# Side-chain swaps in a minibinder against a DUF541 domain-containing protein

The starting design is an 80-residue minibinder modelled against a DUF541 domain-containing protein. One of its strands pairs with a target strand, while its loops and tail reach the surrounding surface.

Target: MKTYNASTFIKQATICLAVLIFTQAKAHAQVTSFIIDSSKFKMELLPMLDTIYKDDQSYRFELASLTRSNASPSKLDSVRNIIKEKDEINLKKINAILTKYGWLGPQEVGMNGSQSIFLVIQHADLDTQKKYLSLVQQAEKEGKTLSSNLAILEDRIAMREGRKQYYGSQGFKDKVTGISYIYPIVDIDQLDQRRKQMGMPPMATYVKNWNLEDYKKKLPEIEKIVKAQNIR

Starting design: MRELIKKERAMVAEFDKTYNTEVYQVDDPKDDSLFYTYEVILSDKDGVEKYRFEDPQVRYVEAIDENGEPFPVLIFQNLD

Here is the predicted structure of the unmutated complex.
Amino acid sequence: MKTYNASTFIKQATICLAVLIFTQAKAHAQVTSFIIDSSKFKMELLPMLDTIYKDDQSYRFELASLTRSNASPSKLDSVRNIIKEKDEINLKKINAILTKYGWLGPQEVGMNGSQSIFLVIQHADLDTQKKYLSLVQQAEKEGKTLSSNLAILEDRIAMREGRKQYYGSQGFKDKVTGISYIYPIVDIDQLDQRRKQMGMPPMATYVKNWNLEDYKKKLPEIEKIVKAQNIR
Amino acid sequence: MRELIKKERAMVAEFDKTYNTEVYQVDDPKDDSLFYTYEVILSDKDGVEKYRFEDPQVRYVEAIDENGEPFPVLIFQNLD
């Protein structure tokens, strides 16, 4: 009795192909791209998110510029106080948005609108960052925020908790000497591999004169400074 | 000293508008920062410079429009 059902064979092959396509798309995607159709945006949110973005970014760029030009300590503190005020206002707005809508990706509010949500969390206090970490992790899994956003937030939280960072995004300044260092990194030999997995470029394109072996040799001294000065 | 990193026509997320973009990595000897800085120049379709920014942290991301056509998006922001 030799009977082959060509219909059954075709259906089995089709099912396997569909599973492979879906599995491959989900299992391997670091989030570095988005599907954008502006006709699907929540247009009523865009003006508020634009204001949030500008209030988060404008004074930070001003502070960076003033720092580079060696502005007086009192001028720097004035701008820092404005940043603090705007960050508090922005956090209230973002809390309300996230309560009502959940995470909004570039698909719902455009690239800039979604970045505004992330930036407010990135710039919030530690308790707020920890409160929203799982939401940002889920958003990354769903393709609704950049993998590099999640990496930078995770490093910020690790440093604030007194733990070594994962991706090398955080630095600090020795309070006594003024010398800048990269905050301690876990498992240094795998650093660029972890960075690549999160869509980040190699450390050498980010940090001036980066040398992995030099950093490894310096790490015990850096750890001593971090402990002695309670760098967080 | 500056080094051209990328030259590409891209949508700039902050302005919701497409420009000819040029991004330079800058190593200013007067700047004691541990990190590189970047200079971003935005020009219109006729090549006229419209904006010039310093010290942004830049990322190019890919977006895909409703017709399935890819286009690059430039974002820059201060994460500090």

Binder E62 and I64 form the strand pairing, and binder L34, F35 and Y36 lie around target I182 and Y206–K208. The binder's tail reaches target H123 and R156. Below, target residues are marked as such, and all others belong to the binder. Structures and outcomes alike come from computation, not from an assay.

## Q77→S and L79→N

Q77→S with L79→N versus the starting design: predicted to be equivalent. S77 loses the hydrogen bond to target Q115 but still touches target L119. N79 keeps the leucine's contacts and adds a backbone hydrogen bond to target Q122. The pose shifts, and neither swap is kept.

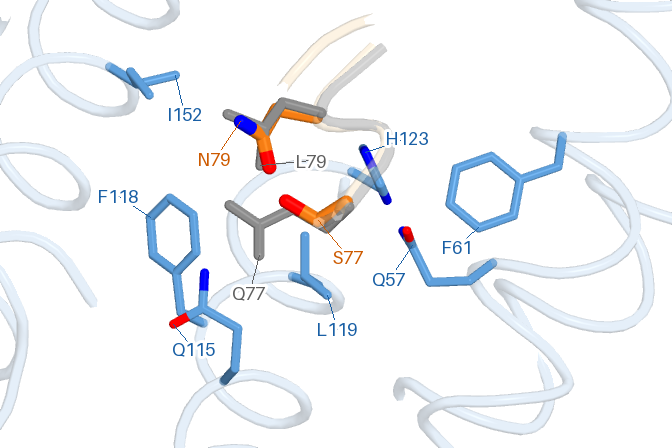
Q77→S and L79→N near target Q115, L119 and H123, with old side chains gray, new ones orange and target residues blue. Only one of the repeated predictions is pictured each time, with dashes for its possible hydrogen bonds; the text goes by what most predictions agree on, which may be fewer bonds.

## I64→V

With I64→V built in, the target is expected to find the binder an unchanged partner. Valine, also β-branched and suited to strands, preserves the backbone pairing with target F34 and I36 and the packing against target I35. I64 stays.

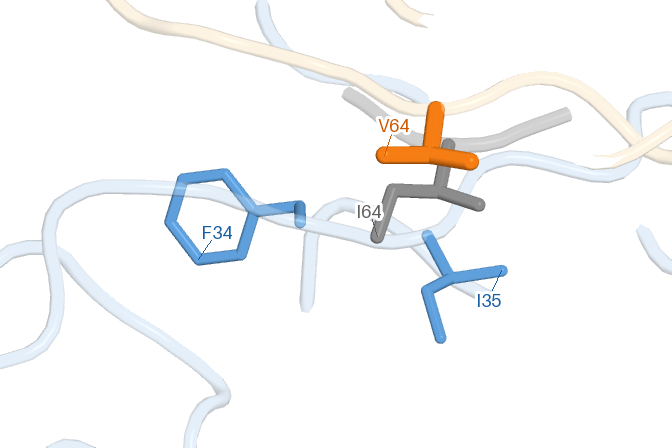
I64→V beside target F34 and I35.

## L34→P

The prediction for L34→P is affinity-enhancing. Proline loses contact with target Y181 but retains target S180, I182 and the backbone bond to target K208, which also gains a salt bridge from D31. The ring may hold this loop in its binding shape. The swap is carried forward.

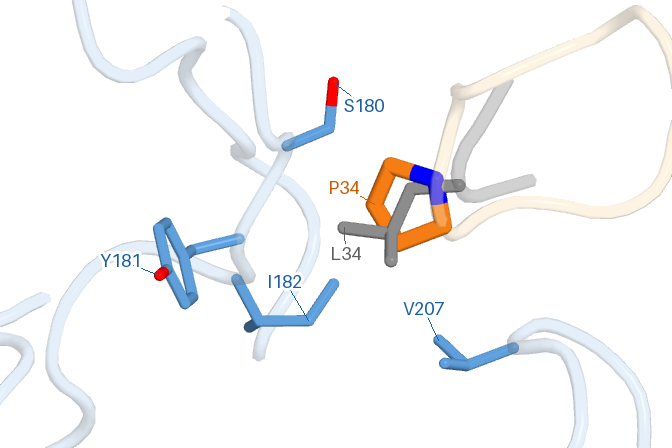
L34→P beside target S180, Y181 and I182.

## P56→A and E62→T

This variant should bind more tightly than the best design so far. A56 rests against target F61, which the proline had ceased to touch steadily. T62 loses the glutamate's contacts with target S33 and F34 in this model. Removing a proline may relax the strand, but neither swap is tested alone. Both are kept.

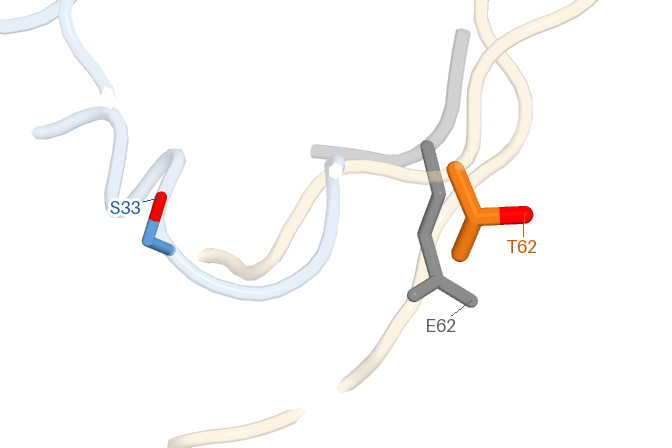
E62→T beside target S33.

## P34→I and N78→L

Assuming the binder acquires P34→I and N78→L, the complex is predicted to be less stable. I34 regains target Y181, and L78 keeps the asparagine's contacts, so the local contacts do not explain the decline. Elsewhere, D31 loses its backbone bond to target K208. The pair is dropped.

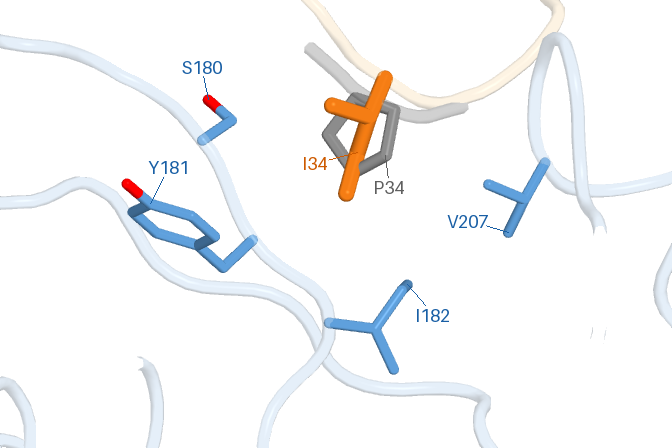
P34→I beside target S180, Y181 and I182.

## D55→P and V58→A

D55→P with V58→A versus the best design so far: weaker in prediction. Position 55 trades its salt bridge with target R68 for a backbone hydrogen bond, and position 58 loses its backbone bond to target Y206. A constrained loop or a poorer strand former could be responsible. Neither swap is kept.

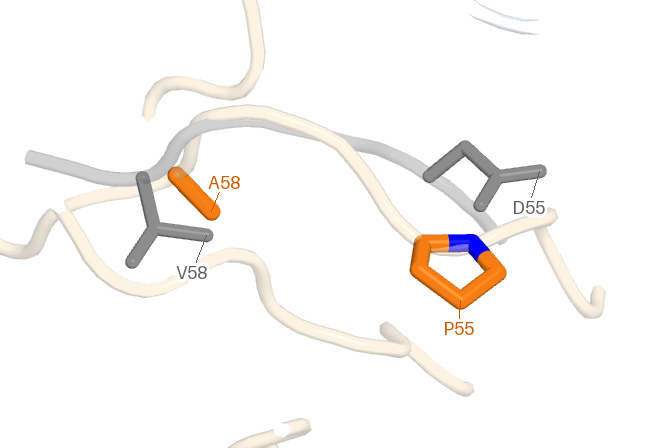
D55→P and V58→A, with the old binder laid onto the new pose.

## F35→I and V61→A

If F35→I and V61→A are introduced, the target should find the binder about as tight a partner. F35 spans target S169–G171, I182 and V207, whereas I35 meets only target Y206. A61 leaves target F34 and just grazes target T32 and L146. New backbone pairing between T62 and target T32 may offset these losses. The pair is set aside.

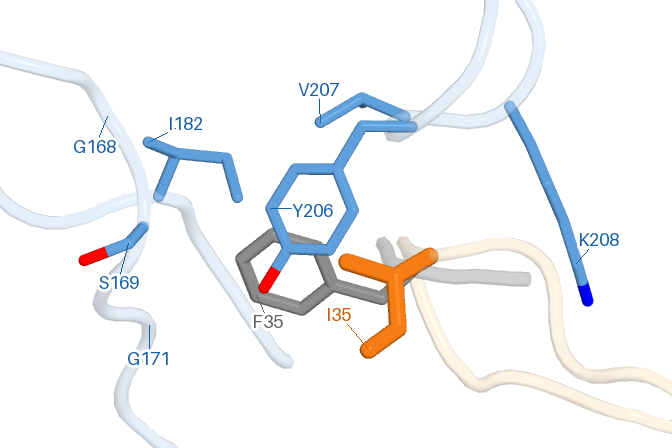
F35→I among target S169, G171, I182 and Y206.

## M11→Y and F15→T

The computed effect of M11→Y with F15→T is affinity-reducing. M11 lies against target M111 and F15 brushes target N112, but neither replacement holds a steady contact. Losing the flexible, nonpolar methionine pairing is one plausible cause. Both swaps are dropped.

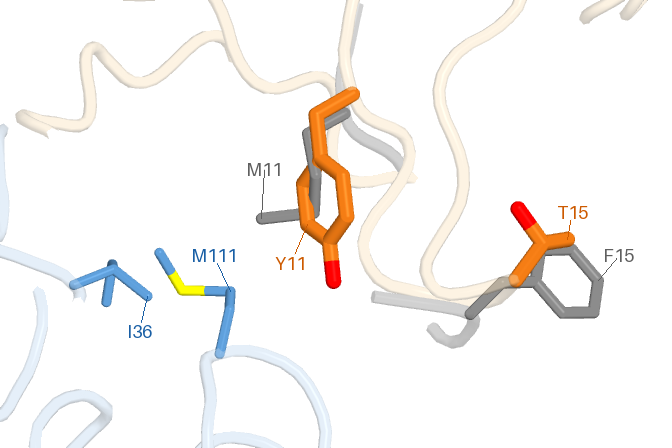
M11→Y and F15→T near target I36 and M111.

## F35→A

The F35→A variant is expected to bind less tightly than the best design so far. Alanine gives up the ring's broad packing and touches only target Y206. Isoleucine has that same partner without a net penalty in its paired variant, which suggests that nonpolar bulk matters here. F35 stays.

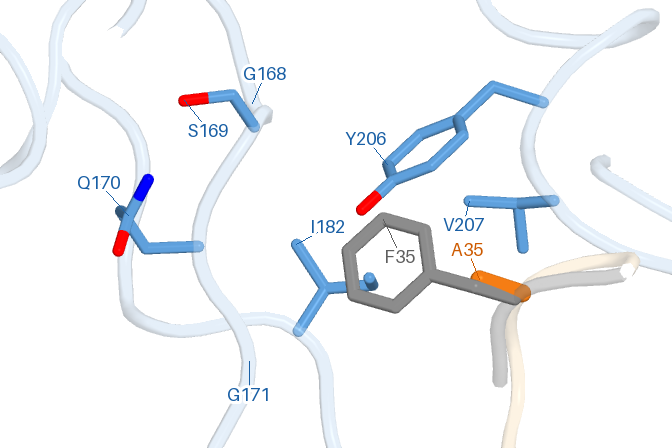
F35→A among target S169, G171, I182 and Y206.

## E14→D

Assuming the binder takes E14→D, the modelled complex is less stable. Aspartate retains this loop's contacts with target Y53 and N112 and even adds a hydrogen bond to the tyrosine. The contacts do not account for the loss. E14 stays.

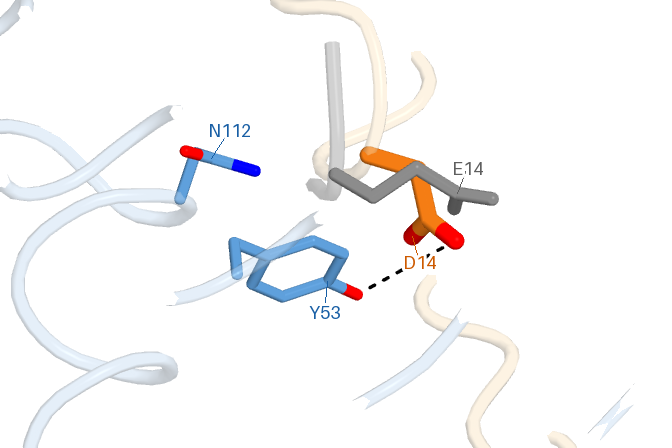
E14→D beside target Y53 and N112.

## V61→A and F76→V

V61→A with F76→V versus the best design so far: predicted to be stronger. Both strand positions lose packing, with A61 leaving target F34 and V76 leaving target F61 to skim target Y53 and Q57. Meanwhile, D16 gains contact with target G110 and M111, so smaller side chains may let the binder settle differently. V61→A brings no net gain alongside F35→I, but neither variant isolates it. A61 and V76 are carried forward.

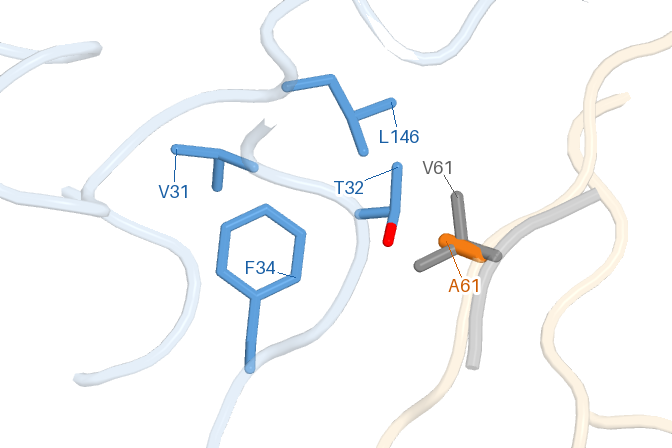
V61→A near target T32, F34 and L146.

## E66→Q

With E66→Q engineered in, the target is predicted to find an unchanged partner. Glutamine still touches target D37 and removes the like-charge pairing, suggesting that repulsion at this loop costs little. E66 stays.

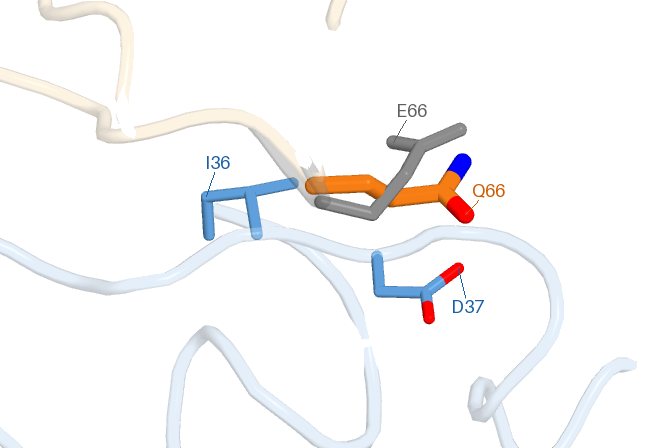
E66→Q beside target I36 and D37.

## T62→D and N78→M

The prediction for T62→D with N78→M is affinity-neutral. T62 by now pairs with target T32 and F34, and aspartate keeps those backbone bonds while losing contact with target S33. M78 preserves the backbone bond to target Q57 and the packing against target R60 and F61. Reliance on the backbone may explain the tolerance. Neither swap is kept.

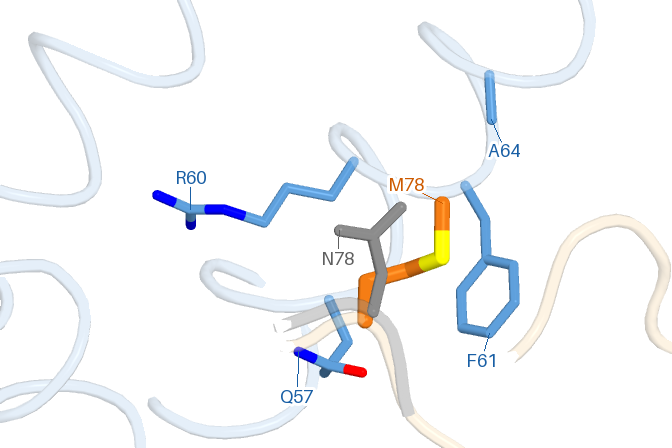
N78→M near target Q57, R60 and F61.

## P34→V and I64→K

This variant is expected to bind as well as the best design so far. V34 keeps the proline's contacts and adds a backbone bond to target S180, so compactness may matter more here than the ring itself. K64 loses contact with target I35 but maintains the strand pairing. The pair is set aside.

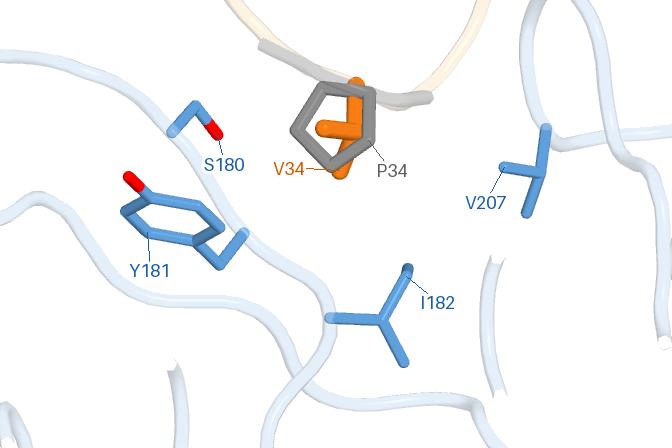
P34→V beside target S180, Y181 and I182.

## D55→L

Assuming the binder acquires D55→L, the computed complex is as stable as before. Leucine lies against target A64 and R68, giving up the salt bridge, while D28 forms a new one with that arginine. Either contact may compensate. D55 stays.

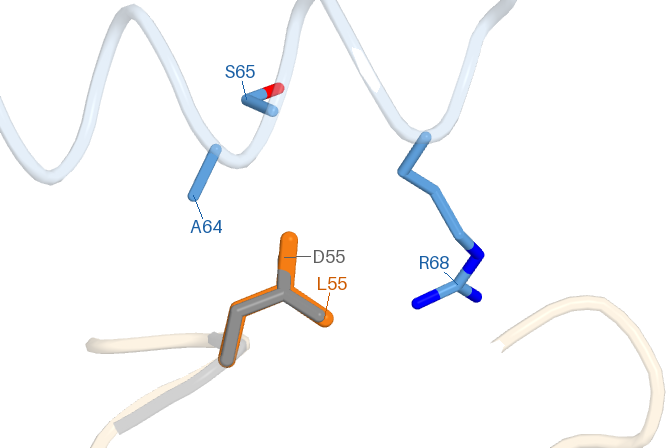
D55→L beside target A64, S65 and R68.

## D16→Q and L79→G

D16→Q with L79→G versus the best design so far: predicted to be far weaker. Q16 loses the packing along target G110–N112 and the hydrogen bonds to the backbone of target M111 and N112, a role that suits a short carboxylate. G79 keeps its bond to target H123 but loses target I152 and R156, perhaps because the tail becomes more mobile. The two losses cannot be weighed separately, and both swaps are dropped.

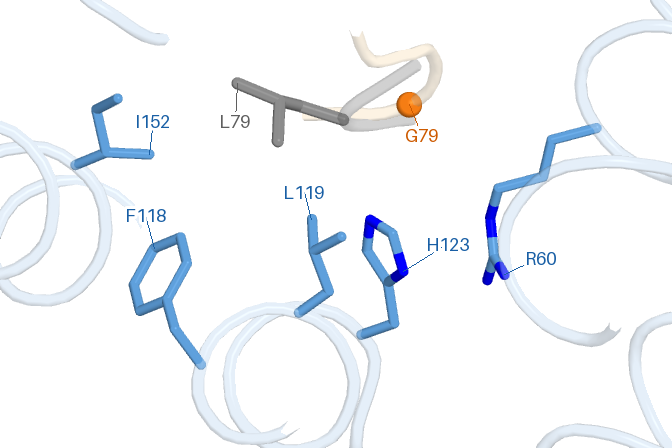
L79→G near target L119, H123 and I152.

## What the predictions favor

The best design overall carries L34→P, P56→A, V61→A, E62→T and F76→V. Its modelled interface is confident, and it is predicted to bind far better than the start.

Final design: MRELIKKERAMVAEFDKTYNTEVYQVDDPKDDSPFYTYEVILSDKDGVEKYRFEDAQVRYATAIDENGEPFPVLIVQNLD

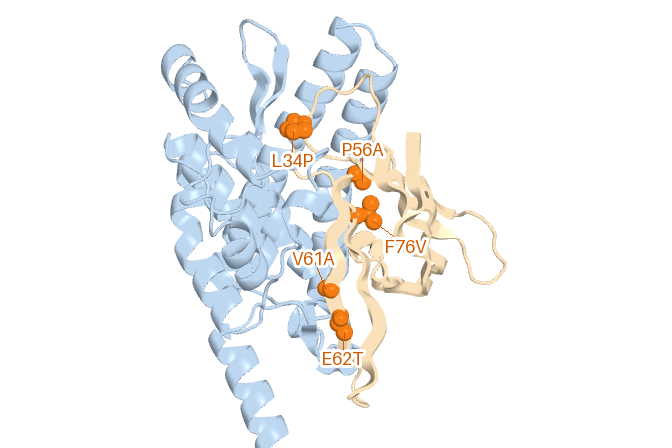
The final complex, with the target pale blue, the binder pale orange and side chains that differ from the start as orange spheres.

The clearest preferences lie in the loop facing target I182 and Y206–K208. The predictions favor a compact residue at binder position 34, proline or possibly valine, and a bulky nonpolar one at 35. Beside target Y53, they favor glutamate over aspartate at 14.

Paired swaps give less certain support for keeping M11 and D16 against target M111, and for more than glycine at 79 near target I152. They also favor A56 with T62, and A61 with V76. Positions 62 and 64 accept varied side chains while the strand pairing holds, and the charges at 55 and 66 appear dispensable.

The predictions argue against F35→A, E14→D and a return to L34. They also disfavor P34→I with N78→L, D55→P with V58→A, M11→Y with F15→T and, most strongly, D16→Q with L79→G.